# Minibinder mutations against Mini-ribonuclease 3

The target is Mini-ribonuclease 3 from Eubacteriales, an RNase III family protein; the sequence used may be a single domain of it.

Target sequence: MNNQDCSAAVYAYVGDAVLEVYIREKLASSGISDTGTLSAMAQKLVCAEAQSLRLENILPLLSDEETTVYRLGRNHKTKTTPKHSTPGQYHRATGFEAVFGWLHLSGKTERARELFSAAYSDI

Starting binder, 87 residues: NAREIYRALWRYEEAIARSGKLSPAEKVRLFRRLLRVVKRELKKAPKSWRKRYEIAKDLVKIYIKHFEKEARKERARNGGGGSSKNQ

In silico complex, binder last:
């Protein structure tokens, strides 16, 4: 169990970066070159609240294996909880990130981008 | 349906932002119209969709702030704030 918890934390850690790259790529085509503005927009799309909503778009699309990874990330115990998100939002966002981190680390980049597109197809 | 309306608003937002034909001031006017539509749809949205429209509203406000700044820069380059013109 502790090894699975460590793996889930690492997946979410990597997934945070993977999602940031995908979101920044999406925003790079916006026609805006001001990085302060781009960062403000990215924050609205990458925060735990937004991720928990985007998860709803892809939950029915997850394979059994991806669902297992999601649950490991969601159920991962943490010593810090952001003050401005509910515990449920934070845990769902961590599960969301873990799926993307796991797909990336497993070399499943095409699948990761497919799920990202589905998750973020509507603002 | 609500999902298709939401997707249409997103596409329109991107079209305005990406346009090479629109001046910053024109983009501000169009984004202000879009903001009114997003706010109207937010009031009508089912509870399960409300946060999506709130995020859309926040993004449109960020676009407005950005292009208002760009419009002021364009006006300053063209002699805004004074009567001077290029000689």
């Amino acid at each position: 169990m502790n090894n699975q918890d460590c793996s889930a934390a690492v997946y979410a850690y990597v997934g945070d970066a993977v999602l940031e790259v995908y979101i920044r790529e999406k925003l790079a085509s916006s026609g805006i070159s001001d990085t302060g503005t781009l960062s403000a927009m990215a924050q609205k799309l990458v925060c735990a609240e937004a991720q928990s909503l985007r998860l709803e778009n892809i939950l029915p699309l997850l394979s059994d294996e991806e669902t297992t990874v999601y649950r490991l990330g969601r159920n991962h115990k943490t010593k810090t909880t952001p003050k401005h998100s509910t515990p449920g939002q934070y845990h769902r966002a961590t599960g969301f990130e873990a799926v993307f981190g796991w797909l990336h680390l497993s070399g499943k980049t095409e699948r990761a981008r497919e799920l990202f597109s589905a998750a973020y197809s509507d603002i | 349906n609500a999902r298709e309306i939401y997707r249409a608003l997103w596409r329109y937002e991107e079209a305005i932002a990406r346009s090479g034909k629109l001046s910053p001031a024109e983009k501000v006017r169009l984004f202000r119209r879009l903001l009114r539509v997003v706010k109207r749809e937010l009031k009508k949205a089912p509870k399960s969709w409300r946060k999506r429209y709130e995020i859309a509203k926040d993004l449109v406000k960020i676009y407005i702030k950005h292009f208002e700044k760009e419009a002021r820069k364009e006006r300053a380059r063209n002699g805004g704030g004074g009567s001077s013109k290029n000689q």

The target site combines a largely nonpolar patch (Ile32, Thr37, Ala40, Met41) with charged residues such as Asp34, Lys44 and Glu49, and the C-terminal Asp122 and Ile123. The binder meets it with helices 1 and 3.

All structures and binding outcomes here are computed predictions, not measurements. Each mutant is made from, and compared with, the best binder so far, called the current lead.

## 1. His66Asp

It would seem that His66Asp leaves predicted affinity far lower. His66, in helix 3, rests against target Ile32 and Thr37, whereas the mutant cannot be placed on the target with confidence. A carboxylate probably suits neither the nonpolar Ile32 nor the nearby acidic Asp34.

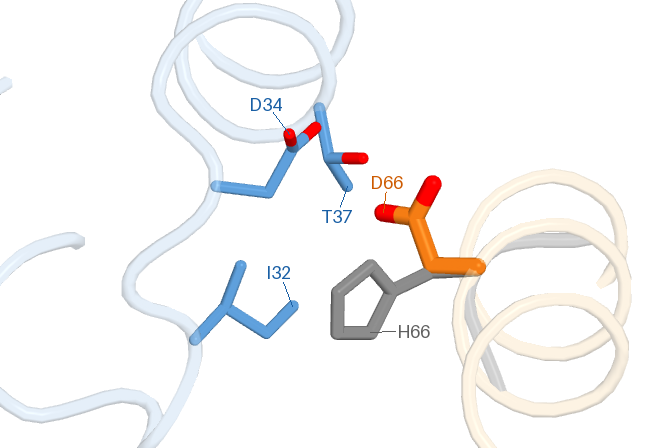
His66Asp overlaid on the earlier pose, with the old side chain gray, the new one orange and target Ile32, Asp34 and Thr37 blue. The close-ups each come from a single predicted structure, whose polar contacts are dashed; the text follows the consensus of the predictions, so the two can differ.

## 2. Trp10Phe

Relative to the current lead, Trp10Phe makes the predicted interaction stronger. Either ring lies against target Ile123 from helix 1, so the contacts do not explain the gain, though the smaller one may fit more easily. The mutation is carried forward.

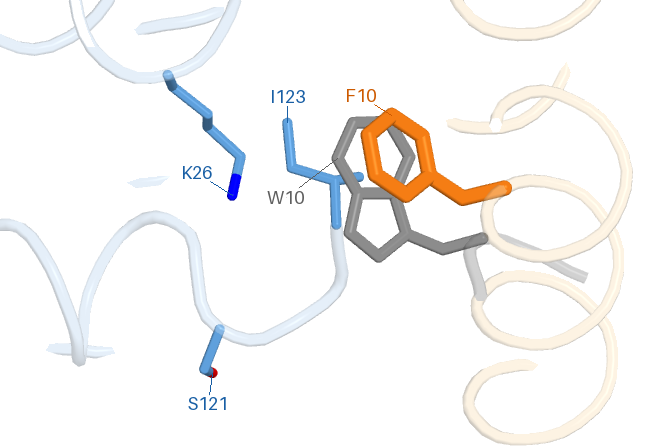
Trp10Phe with target Lys26, Ser121 and Ile123.

## 3. Arg7Phe

The predicted effect of Arg7Phe is strongly unfavorable for binding. Phenylalanine touches target Asp122 as arginine does, but binder Arg3 loses its salt bridge to Asp122 and binder Tyr6 its hydrogen bond to target Arg54. A neutral ring likely complements this acidic spot less well.

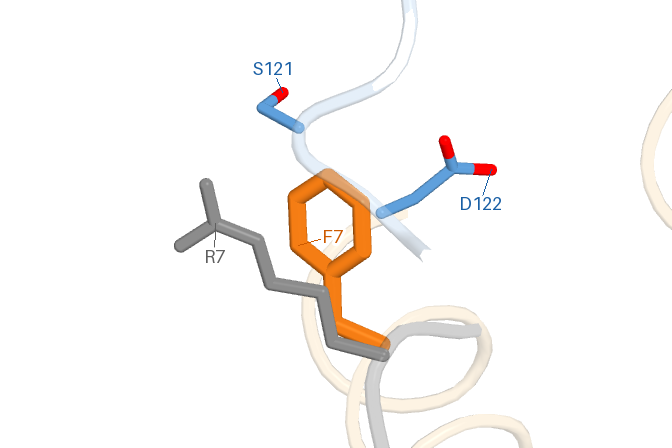
Arg7Phe with target Ser121 and Asp122.

## 4. Ala17Asn

With Ala17Asn, the modelled complex seems more tightly bound. Alanine only grazes target Ser30, while the longer, polar asparagine hydrogen-bonds to its backbone, a plausible source of the gain. In helix 3, Lys69 gains a salt bridge to target Asp34 and Lys51 loses touch with target Leu53. This mutant becomes the current lead.

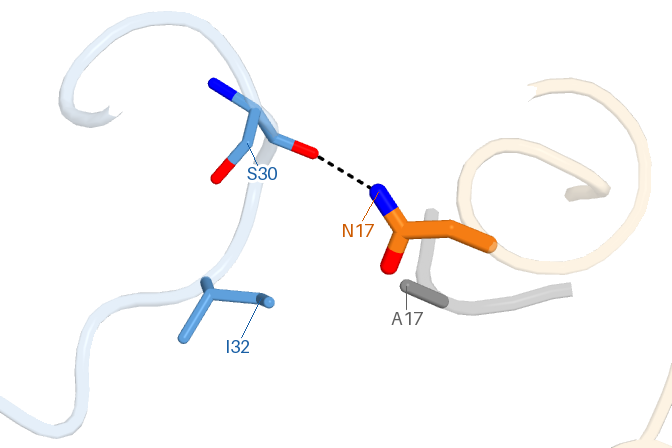
Ala17Asn with target Ser30 and Ile32.

## 5. Tyr6Gln and Phe10Ala

The binder bearing Tyr6Gln and Phe10Ala is predicted to stick far worse than the current lead. Tyr6 hydrogen-bonds to target Arg54 and leans on Asp122, and Phe10 covers Ile123; neither replacement holds a lasting contact. The binder shifts, losing hydrogen bonds to target Ser29, Ser30 and Thr37. Removing both rings may unseat helix 1, but their separate roles are unresolved.

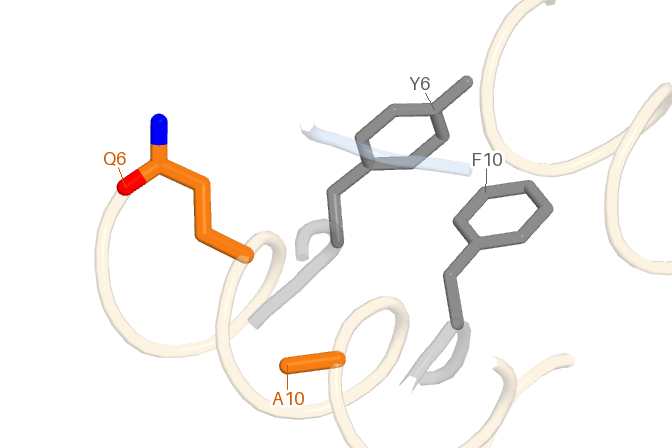
Tyr6Gln and Phe10Ala, with the old binder overlaid on the new pose.

## 6. Phe10Arg and Tyr63Asn

Together, Phe10Arg and Tyr63Asn hurt predicted binding. Arg10 only brushes target Asp122 and Ile123, and Asn63 scarcely reaches the Ile32 and Met41 that tyrosine covers. Polar links to target Arg54, Ser30 and Asp34 also go. Lost nonpolar contact is a likely cause, though neither mutation can be singled out.

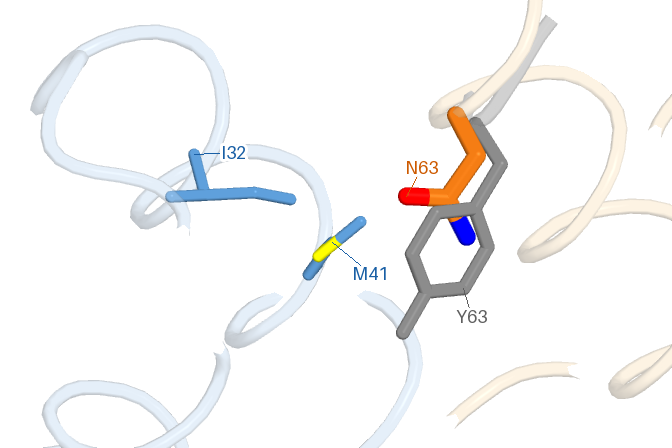
Tyr63Asn with target Ile32 and Met41.

## 7. Tyr6Asp

Tyr6Asp appears to leave predicted affinity much lower. Aspartate keeps none of tyrosine's contacts with target Arg54 and Asp122. Binder Arg7 leaves Asp122, the Lys69 salt bridge breaks, and binder Arg52 gains a bridge to Asp122 but comes close to the like-charged Arg54. Added negative charge near the target's acidic end may drive this rearrangement.

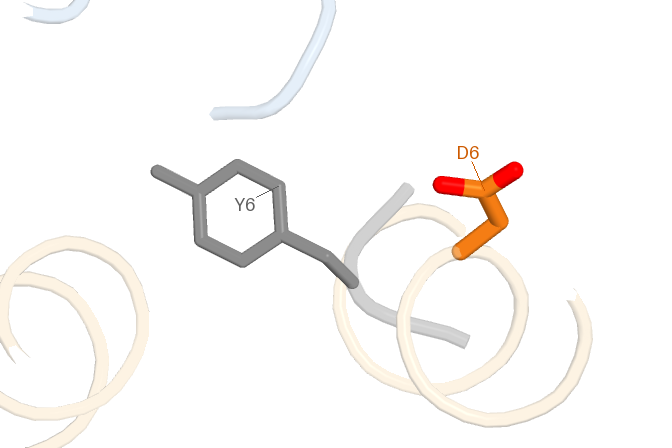
Tyr6Asp, with the old binder overlaid on the new pose.

## 8. Tyr6Leu and Glu14His

Relative to the current lead, Tyr6Leu with Glu14His strengthens the predicted interaction. Leucine gives up tyrosine's contacts with target Arg54 and Asp122, and position 14 has no persistent partner before or after. Binder Phe10 now also reaches Asp122, but the contacts do not clearly explain the gain, and neither mutation can be credited alone. Both are kept, so the tyrosine's hydrogen bond looks dispensable.

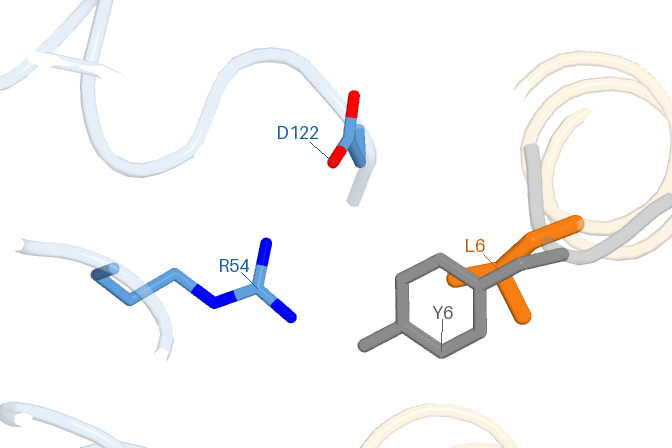
Tyr6Leu with target Arg54 and Asp122.

## 9. Ile55Asp

For Ile55Asp, the computed effect on binding is very unfavorable. In helix 3, isoleucine sits against target Ala50; aspartate instead touches Lys44 and forms salt bridges with Lys44 and Arg54. These apparently fail to repay the lost hydrophobic contact and the cost of stripping water from a charge.

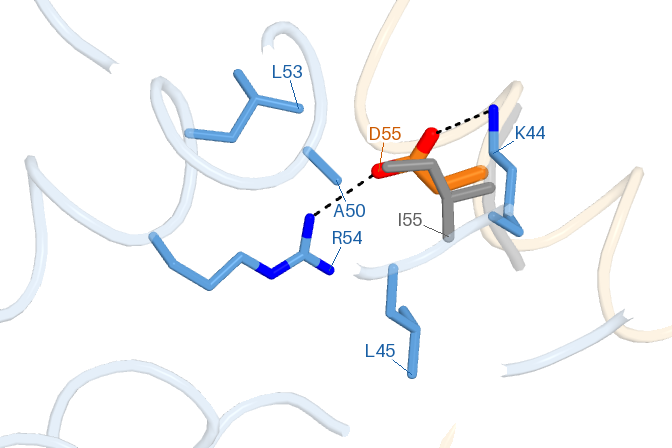
Ile55Asp with target Lys44, Leu45, Ala50, Leu53 and Arg54.

## 10. Tyr63Ile

With Tyr63Ile, the modelled complex seems about as tightly bound. Isoleucine covers target Ile32 and Met41 as tyrosine does, suggesting that nonpolar bulk suffices without a ring. Binder Asn17 trades its Ser30 hydrogen bond for contact with Ile32, while binder Ile62 and His66 reach target Lys44 and Asp34, respectively. The current lead keeps Tyr63.

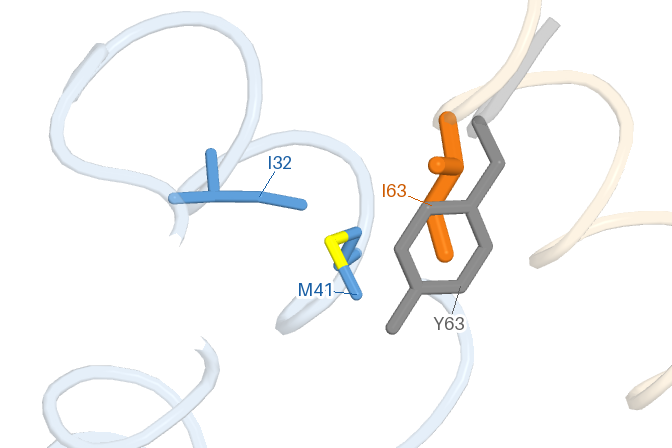
Tyr63Ile with target Ile32 and Met41.

## 11. Leu59Met

The binder bearing Leu59Met is expected to stick about as well as the current lead. Leucine touches target Met41 and Lys44, and methionine retains only Met41. A similarly sized hydrophobic side chain seems adequate in this part of helix 3. Leu59 stays.

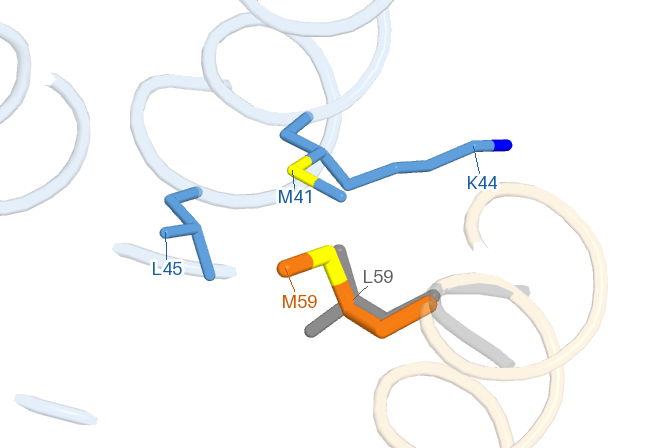
Leu59Met with target Met41, Lys44 and Leu45.

## 12. His66Met

Next is His66Met, which badly hurts predicted binding. Methionine still lies against target Ile32 and Thr37 but lacks the hydrogen bond that histidine makes to Thr37 in the current lead. Binder Arg18 also loses its bond to the target Ser29 backbone. Taken with His66Asp, this suggests that the site favors histidine's combination of a flat ring and hydrogen bonding.

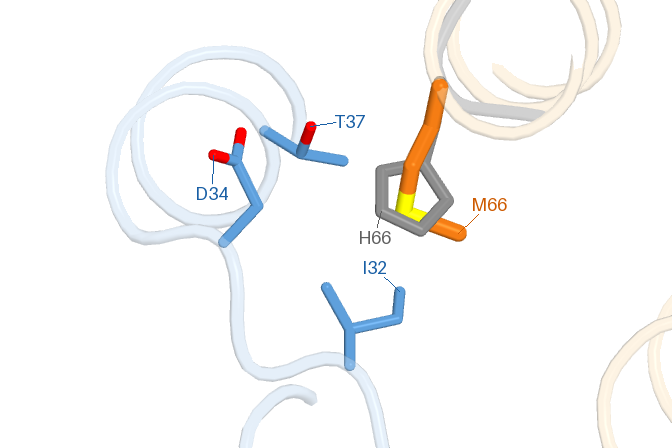
His66Met with target Ile32, Asp34 and Thr37.

## 13. Arg18Pro

It would seem that Arg18Pro lowers predicted affinity sharply. Arginine lies along target Ser30 and hydrogen-bonds to the backbone of Ser29 and Ser30. Proline makes no lasting contact, the binder moves, and neighboring Asn17 loses its hydrogen bond too. Besides lacking a donor, proline may distort helix 1.

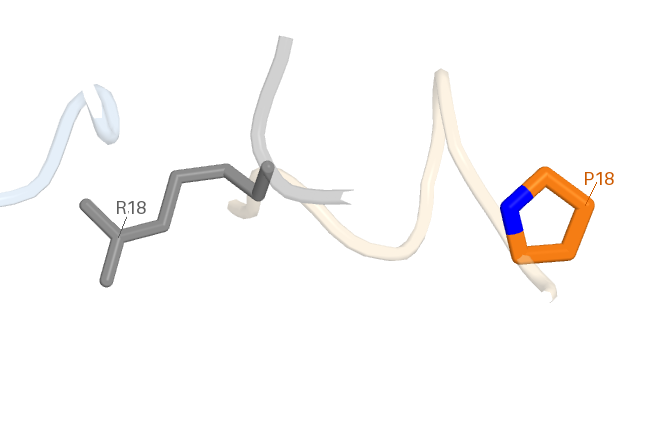
Arg18Pro, with the old binder overlaid on the new pose.

## 14. Arg18His

Relative to the current lead, Arg18His makes the modelled interaction weaker. Histidine stays against target Ser30 but forms none of arginine's backbone hydrogen bonds, probably for lack of reach. The loss is milder than with proline, consistent with that remaining contact.

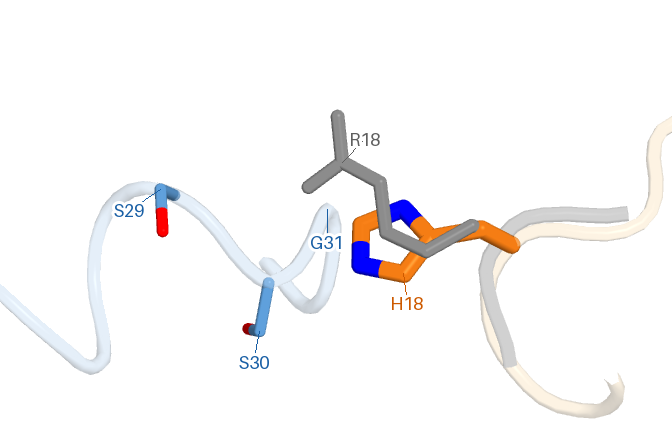
Arg18His with target Ser29, Ser30 and Gly31.

## 15. Asp58Tyr

The predicted effect of Asp58Tyr on binding is strongly unfavorable. Asp58, in helix 3, sits against target Lys44 and forms a salt bridge with it; with tyrosine, no reliable binding arrangement emerges. The lost charge pair, the added bulk or both could be responsible.

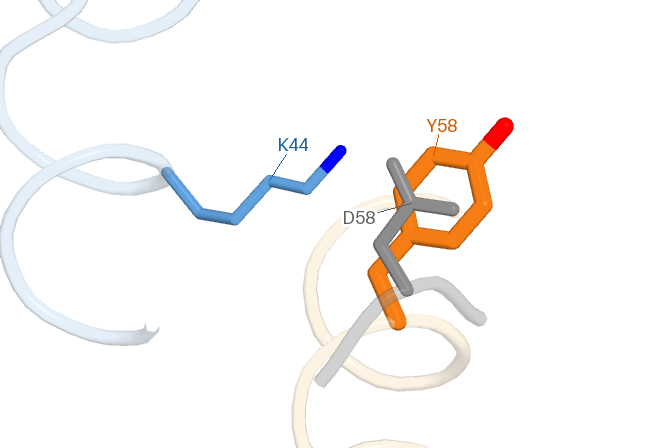
Asp58Tyr with target Lys44.

## 16. Lys69Arg

With Lys69Arg, the predicted complex seems about as tightly bound as before. Arginine preserves the salt bridge to target Asp34 and adds a hydrogen bond to Thr37, with no evident benefit. Either positive side chain appears to serve, and Lys69 remains.

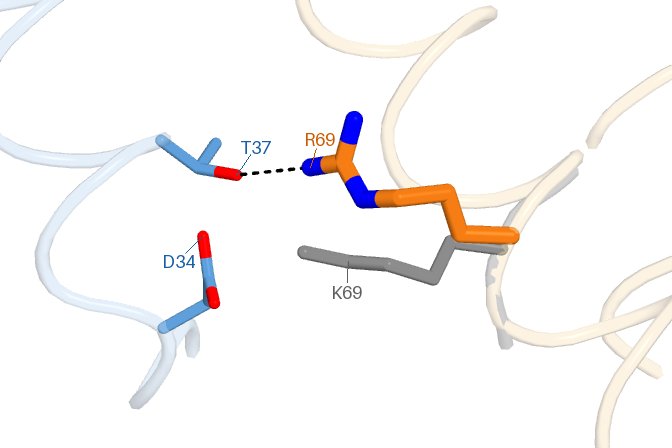
Lys69Arg with target Asp34 and Thr37.

## 17. Ile62Ala

The binder bearing Ile62Ala is predicted to stick much worse than the current lead. Isoleucine spans target Ala40 and Met41, while alanine reaches only Met41, and binder His66 loses its hydrogen bond to Thr37. The smaller side chain likely leaves a gap in the nonpolar center of the interface.

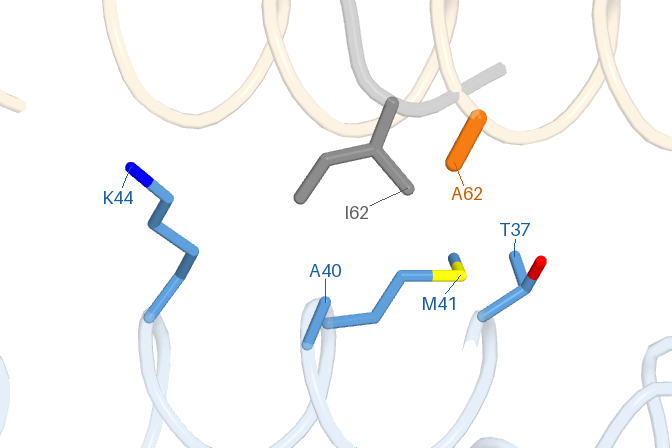
Ile62Ala with target Thr37, Ala40, Met41 and Lys44.

## 18. Phe10Tyr

Phe10Tyr helps predicted binding. Both rings rest against target Asp122 and Ile123, so the contacts leave the gain unexplained, although a hydroxyl may suit this partly polar surface. The mutation is kept.

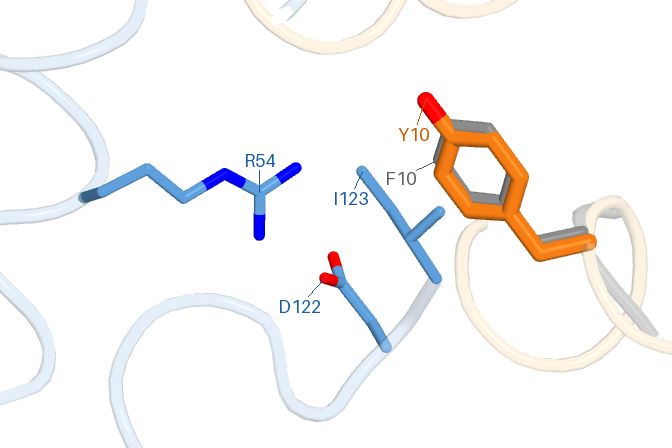
Phe10Tyr with target Arg54, Asp122 and Ile123.

## The best design

Mutant 18 is the best overall, carrying Tyr6Leu, Trp10Tyr, Glu14His and Ala17Asn relative to the start. It is predicted to bind far better than the starting binder, and its interface is modelled with confidence.

Final binder: NAREILRALYRYEHAINRSGKLSPAEKVRLFRRLLRVVKRELKKAPKSWRKRYEIAKDLVKIYIKHFEKEARKERARNGGGGSSKNQ

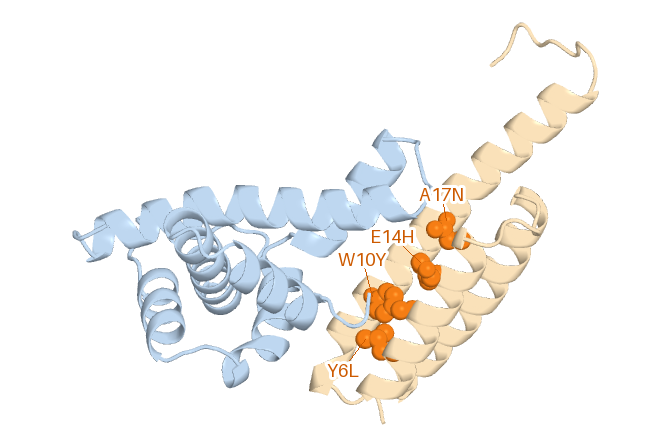
The final complex, with the target pale blue, the binder pale orange and side chains that differ from the start as orange spheres.

## What the target wants from a binder

On helix 3, the predictions favor substantial hydrophobic side chains: Ile55 against target Ala50, Ile62 against Ala40 and Met41, Leu or Met at 59 against Met41, and Tyr or Ile at 63 against Ile32 and Met41. Around these, they favor His66 at target Thr37, Asp58 opposite Lys44, and Lys or Arg at 69 opposite Asp34. Binder Lys51 and Arg52 pair with target Glu49 and Glu56 but are untested.

On helix 1, they favor an aromatic ring at 10 over target Asp122 and Ile123, with Tyr ahead of Phe and Phe ahead of Trp. Asn17 and Arg18 supply hydrogen bond donors for the target backbone at Ser30 and Ser29. Arg is preferred to Phe at 7, and Leu6 and His14 are supported only as a pair.

The predictions disfavor aspartate at binder positions 6, 55 and 66, methionine at 66, tyrosine at 58, alanine at 62, and proline or histidine at 18. They also argue against giving up hydrophobic contact merely to add salt bridges.